Researcher: The target is a ribosomal protein/NADH dehydrogenase domain-containing protein from Glomeromycetes, possibly just one domain of it.

Target sequence: MSKNIVKKIPISNLSRKIIDLRTGLGAVKLKPVVKKISLVYSVKNDNAGARYFKKENLPRIIYNNPGLPIEVSVLKEKGVKPTLTIEFDNSKDEIIDLTKKMSEDICIEFIQITDAKPAILI

Starting nanobody, numbered sequentially: EVQLAESGGGLVEPGGSLRLSCAASGRISRILSMGWGRQAPGKQRELVATISSNGRTRYVDSVKGRFTISRDNAKNTVYLQMNSLKPEDTAVYYCNALYYDSNGGFDSSWGQGTQVTVSS

The two are predicted to dock like this:
Amino acid sequence: MSKNIVKKIPISNLSRKIIDLRTGLGAVKLKPVVKKISLVYSVKNDNAGARYFKKENLPRIIYNNPGLPIEVSVLKEKGVKPTLTIEFDNSKDEIIDLTKKMSEDICIEFIQITDAKPAILI
Amino acid sequence: EVQLAESGGGLVEPGGSLRLSCAASGRISRILSMGWGRQAPGKQRELVATISSNGRTRYVDSVKGRFTISRDNAKNTVYLQMNSLKPEDTAVYYCNALYYDSNGGFDSSWGQGTQVTVSS
């Protein structure tokens, strides 16, 4: 029998990915008044902070807030201001200007503006 | 476990000043942000001032120009200099920290609070 029939994803790698989603920066529960999140940036600008926020922090937000509408628009034009918009049920939208912010600072500001709490890990 | 030790609250006349301090200790690998929230009786807690690990500060409009947040990175300590105090600043002030713990997990902690009373 061929030795290449069985390939398995190591259990430790899958467990590590789940732990990261539950415990890393962005692993938060949002209050019900938060109705939608929208991220906009362009690949033609130096938007490393916005790009790393999408790659590293946003997956944790998604994982811990199932059903929350999250839209990402990655554009190709120069001069696009990178923004993170938070829509609230009964109040004014909040818009975070991401210009020259690192992904960590973006996520910290998001947590502060939404008054989000760390996800409980049991 | 992370502990936040607050001090500096008290009774002060309108126009006076107070300086709050808060030291974070415990199983912390890295502080991401420290700050202060406040809660007056019958009101929701509001974030007042924050400072991130890179020195970026944020204030609510009601305290801009009167309050100054600063931090001693070597001591994991944050300070809030409160000048030109008004009766509407009366509240319990809570220290806040966002951090990675020693296991690399993200968490946040709030202190027990310190009373600030601005009254004649």

Modeller: The structures and all changes in binding are computed predictions, not measurements.

Researcher: What happens with L32N and Y100W? The binder's Leu32, in CDR1, packs against target Glu104 and Ile108, while Tyr100, in CDR3, only grazes target Gly24 and Leu25.

Modeller: The modelled interaction gets much weaker. No reliable pose emerges. Polar asparagine may suit target Ile108 poorly, though either edit could be responsible.

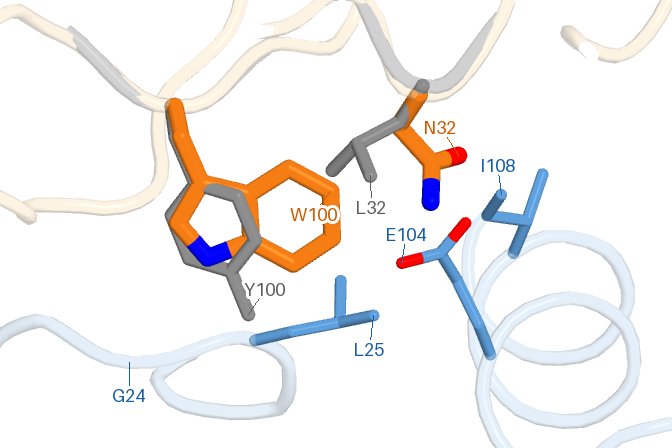
L32N and Y100W overlaid on the earlier pose near target Leu25, Glu104 and Ile108, with old side chains gray, new ones orange and target residues blue. Dashes in these pictures mark polar contacts in a single prediction; the text follows the consensus of the predictions, so the two can differ.

Researcher: And L32Y with F106Y? In CDR3, Phe106 lies against target Gly24, Leu25, Val28, Ile111 and Pro118, and shares a backbone hydrogen bond with target Thr23.

Modeller: This is a far poorer predicted binder. Its placement is uncertain. Both edits bring hydroxyls toward largely nonpolar surfaces, which may be costly.

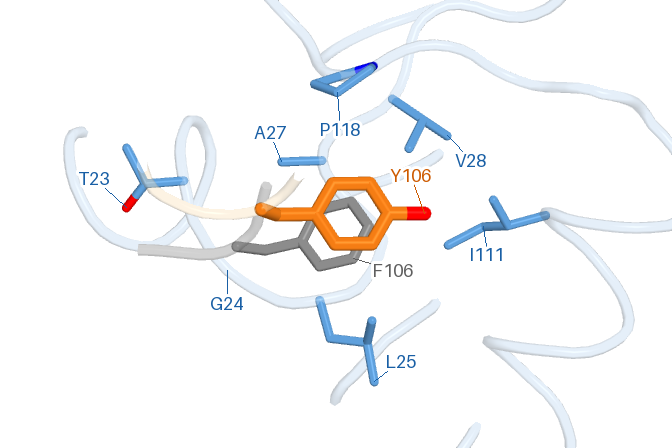
F106Y among target Thr23, Leu25, Val28, Ile111 and Pro118.

Researcher: What about T50L with Y100Q? The binder's Thr50, in CDR2, rests on target Gln112.

Modeller: The modelled interaction weakens. Leu50 still meets target Gln112, but Gln100 finds no lasting partner. Neighboring contacts are both gained and lost, leaving no clear cause.

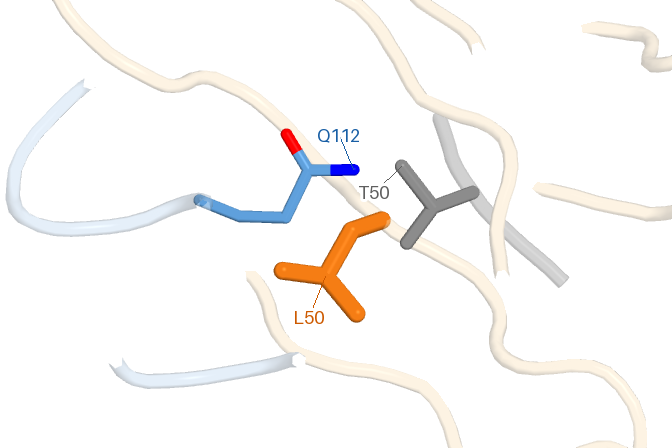
T50L beside target Gln112.

Researcher: Suppose F106Y comes with R56Y. Arg56, in CDR2, lies against the target's Lys101, which is also positive.

Modeller: That makes a poorer predicted binder. Tyr56 replaces the repulsion with a hydrogen bond, but Tyr106 loses the backbone bond to target Thr23 and the packing on Gly24. Those losses may outweigh the gain.

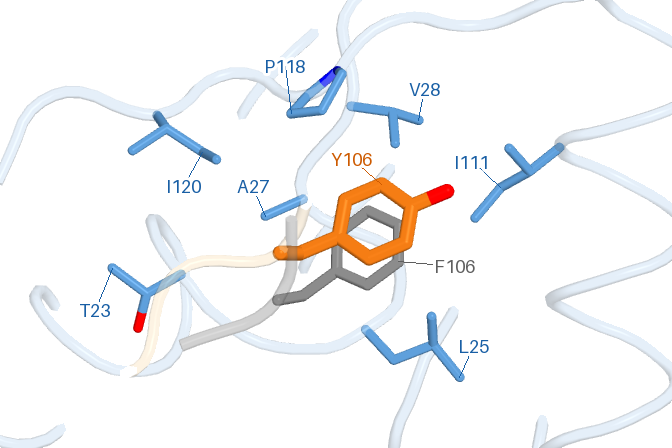
F106Y with target Thr23, Leu25, Val28, Ile111 and Pro118.

Researcher: How do Y100S and F106T fare, replacing both CDR3 rings near target Leu25?

Modeller: The modelled interaction is far weaker. There is no dependable pose. Threonine is probably too small to cover the patch under Phe106, although the serine may contribute.

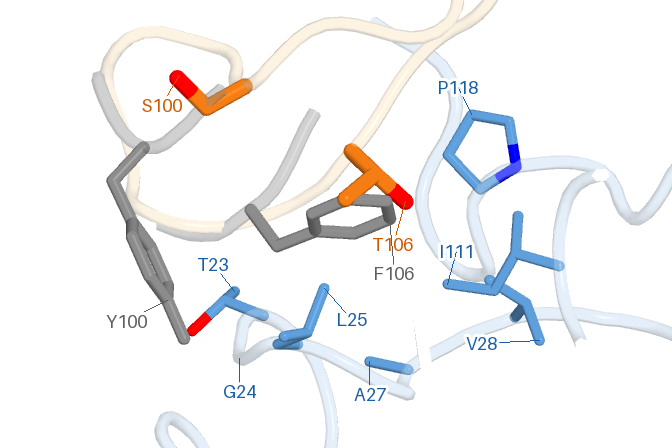
F106T and Y100S near target Gly24, Leu25, Val28 and Ile111.

Researcher: Take L32I and L98M. The binder's Leu98, in CDR3, just brushes target Ile108, Ile111 and Gln112.

Modeller: The pair gives a much poorer predicted binder. Yet Ile32 keeps the leucine's partners, and Met98 packs on target Ile111 and Gln112. The contacts don't explain the drop.

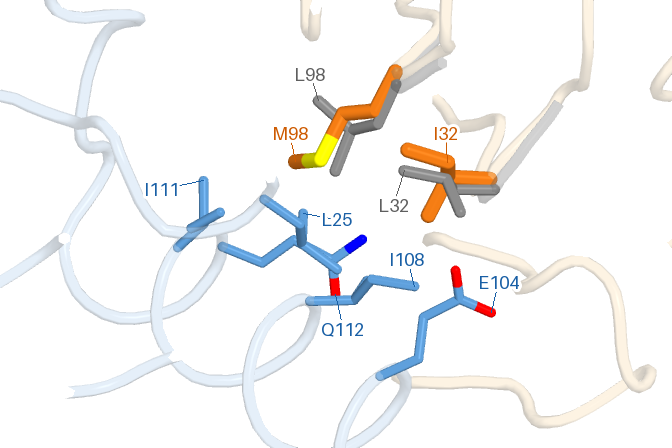
L32I and L98M facing target Glu104, Ile108, Ile111 and Gln112.

Researcher: And N54T with F106T? Asn54, in CDR2, hydrogen-bonds to target Asp105.

Modeller: The modelled interaction weakens sharply. No convincing pose appears. Both variants with Thr106 behave this way, suggesting that the ring matters, though neither isolates it.

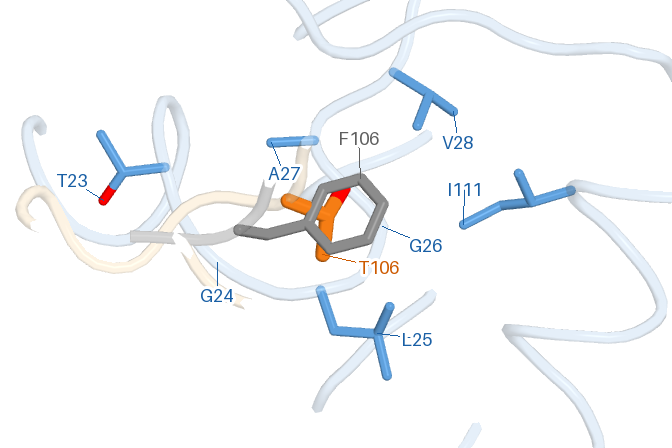
F106T overlaid on the earlier pose near target Leu25, Val28 and Ile111.

Researcher: What of R56D with R58K? In CDR2, Arg56 faces target Lys101, and Arg58 packs on target Ile113.

Modeller: This is a better predicted binder, and it becomes the working design. Asp56 makes no persistent contact, while Lys58 forms a salt bridge with target Glu109, despite lying near Lys101. Removing Arg56's repulsion and adding the bridge could both help.

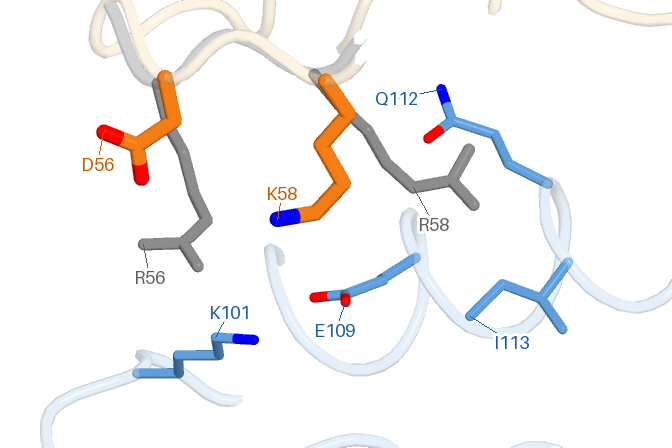
R58K and R56D near target Lys101, Glu109 and Ile113.

Researcher: On that design, what do S33Q and T50Q do? Ser33, in CDR1, hydrogen-bonds to target Gln112, which Thr50 also touches.

Modeller: They make the modelled interaction much weaker. The pose is unresolved. Two longer side chains may crowd the space around target Gln112.

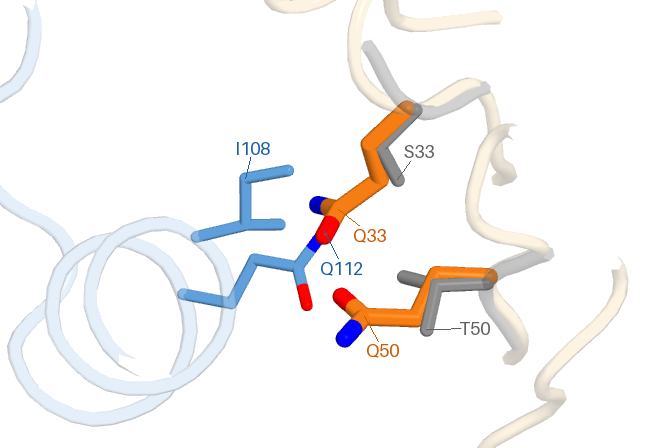
S33Q and T50Q overlaid on the earlier pose near target Ile108 and Gln112.

Researcher: How about R30E and S108W? Arg30, in CDR1, forms a salt bridge with target Glu104, and Ser108, in CDR3, sits against target Pro118.

Modeller: The result is a far poorer predicted binder. It has no trustworthy pose. The charge reversal would presumably repel target Glu104, and tryptophan may be too bulky.

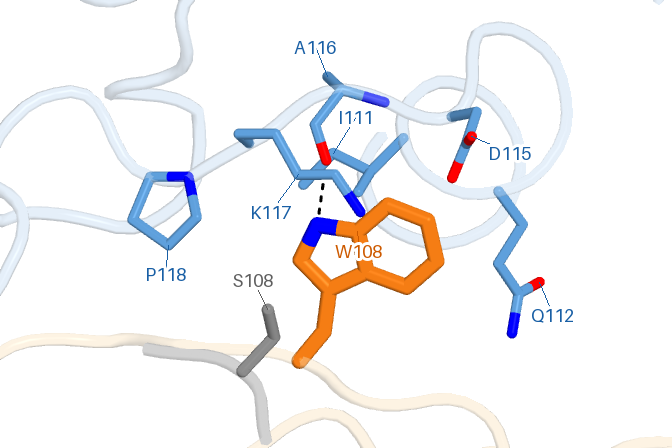
S108W near target Ile111, Asp115, Lys117 and Pro118.

Researcher: And N54S with F106W? The binder's Asn54 now only skims target Asp105, while Phe106 bonds to target Thr23 and covers Leu25, Val28, Ile111 and Pro118.

Modeller: The modelled interaction gets stronger, and both edits join the working design. Trp106 keeps those contacts, packs on target Gly24, Ala27 and Lys117, and hydrogen-bonds to the backbones of Gly24 and Ala27. Its larger ring, with an NH donor, plausibly helps. Ser54 still hardly touches the target, but its share is not isolated.

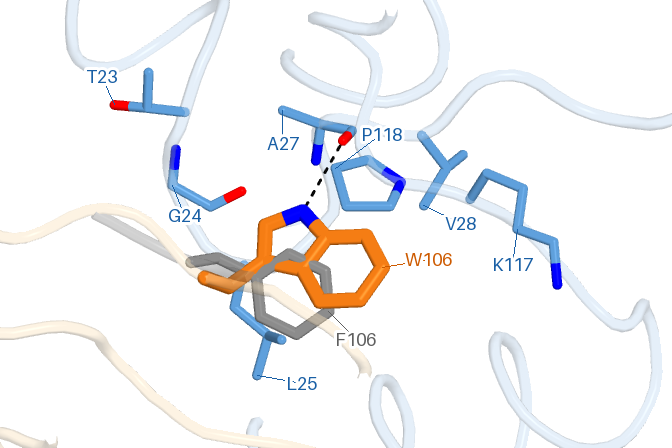
F106W among target Thr23, Gly24, Leu25, Ala27, Val28 and Pro118.

Researcher: What follows from S33R and S54G? The binder's Ser33 bonds to target Gln112, and Ser54 grazes target Asp105.

Modeller: A much poorer predicted binder results. It lacks a settled pose. Arginine may not fit where serine did, and glycine could loosen CDR2.

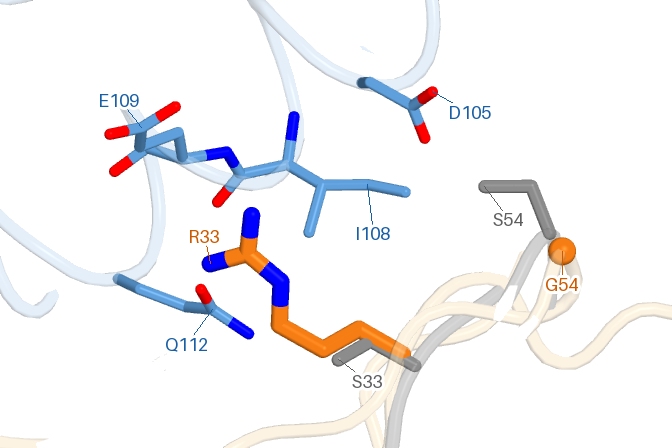
S33R and S54G overlaid on the earlier pose near target Asp105 and Gln112.

Researcher: Consider K58R with S108L. The binder's Lys58 pairs with target Glu109 near Lys101, and Ser108 now scarcely reaches target Pro118.

Modeller: The modelled interaction strengthens, so both enter the working design. The restored Arg58 bridges target Glu94 and Glu109, bonds to the Ile95 backbone and packs on Ile113. Leu108 packs on target Ile111 and Asp115, with a backbone hydrogen bond to Lys117. The binder's Arg45, Asp56 and Asp61 gain salt bridges to target Asp115, Lys101 and Lys92, respectively. Better charge pairing and packing probably outweigh some lost contacts elsewhere.

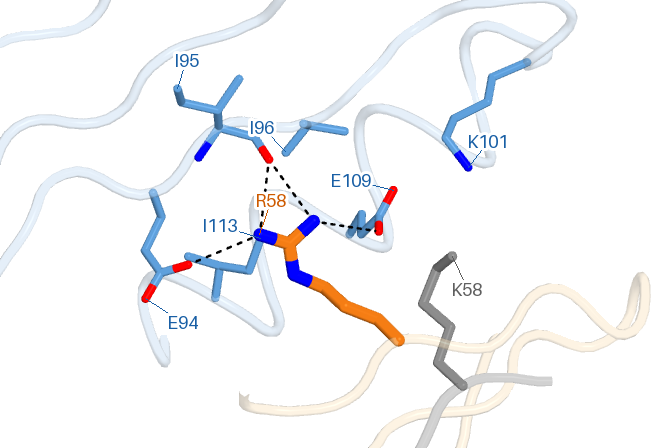
K58R near target Glu94, Ile95, Glu109 and Ile113.

Researcher: What about S33A with D107E? The binder's Ser33 bonds to target Gln112, while Asp107, in CDR3, pairs with target Lys117 and packs on Pro118.

Modeller: That is a poorer predicted binder. Ala33 has no hydroxyl for the hydrogen bond, and Glu107 loses the salt bridge despite keeping its charge. Either loss could account for it.

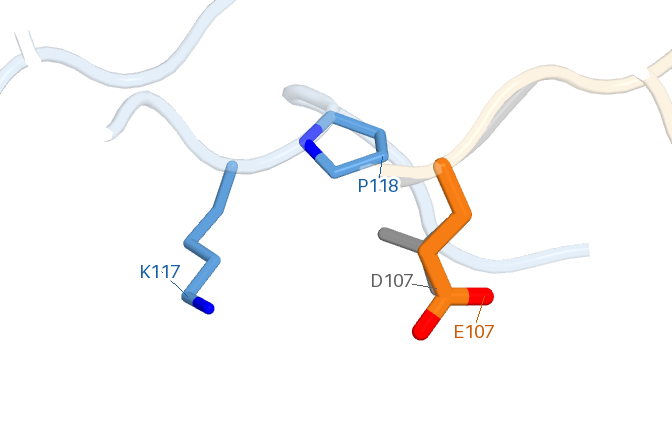
D107E beside target Lys117 and Pro118.

Researcher: And D107E with L108F? The binder's Leu108 lies on target Ile111 and Asp115, and its backbone bonds to Lys117.

Modeller: The modelled interaction becomes far weaker. Phe108 keeps the packing and reaches target Gln112, but both links to Lys117 disappear, as does the binder's Asp56 salt bridge. The larger side chains may displace CDR3.

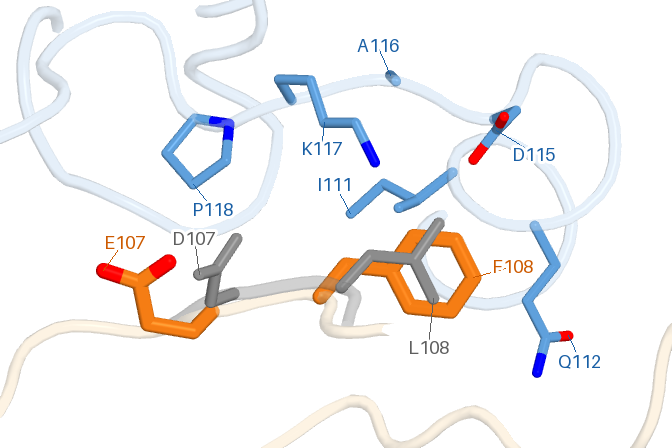
L108F and D107E near target Ile111, Asp115, Lys117 and Pro118.

Researcher: How do N96S and Y100F fare? In CDR3, Asn96 hydrogen-bonds to target Gln112, and Tyr100 lightly touches target Leu25 and Glu104.

Modeller: They yield a much poorer predicted binder. Ser96 loses the hydrogen bond, perhaps being too short, and Phe100 only brushes target Leu25. The salt bridges from the binder's Asp56 and Asp61 also vanish, suggesting a wider shift.

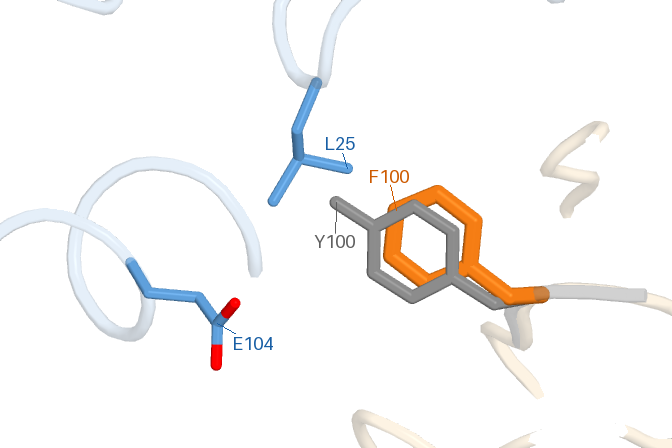
Y100F near target Leu25 and Glu104.

Researcher: Which design is best overall?

Modeller: The working design carrying N54S, R56D, F106W and S108L, with Arg58 restored. It is a far better predicted binder than the start, with a confidently modelled interface.

Final sequence: EVQLAESGGGLVEPGGSLRLSCAASGRISRILSMGWGRQAPGKQRELVATISSSGDTRYVDSVKGRFTISRDNAKNTVYLQMNSLKPEDTAVYYCNALYYDSNGGWDLSWGQGTQVTVSS

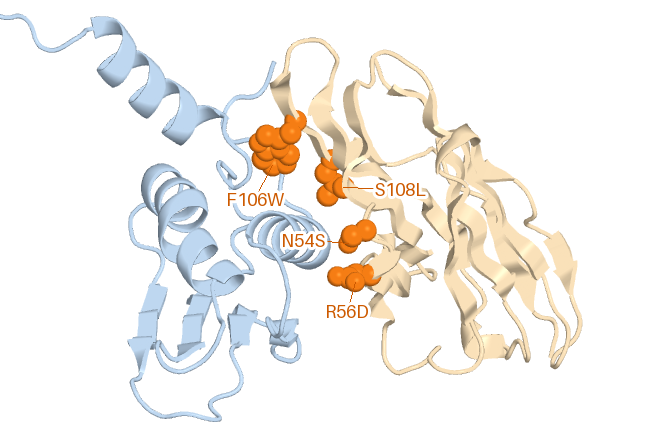
The final complex, with the target pale blue, the binder pale orange and the side chains that differ from the start as orange spheres.

Researcher: What does this target want from a binder?

Modeller: Since the edits come in pairs, single-position preferences are inferences. The predictions favor a large aromatic at binder position 106, preferably tryptophan, covering target Leu25, Val28, Ile111 and Pro118 while bonding to the nearby loop backbone. Binder leucines at 32, 98 and 108 extend the packing across target Ile108 and Ile111. Around target Gln112, the preference is for compact polar side chains: the binder's Ser33, Thr50 and Asn96.

They also favor complementary charges. The binder's Arg30, Arg45 and Arg58 meet target Glu104, Asp115 and the Glu94/Glu109 pair, respectively, while its Asp56, Asp61 and Asp107 meet target Lys101, Lys92 and Lys117.

On the binder, they argue against threonine or tyrosine at 106, long side chains at 33 and 50, aromatics at 108, glutamate at 30 or 107, and replacing Leu32 or Tyr100.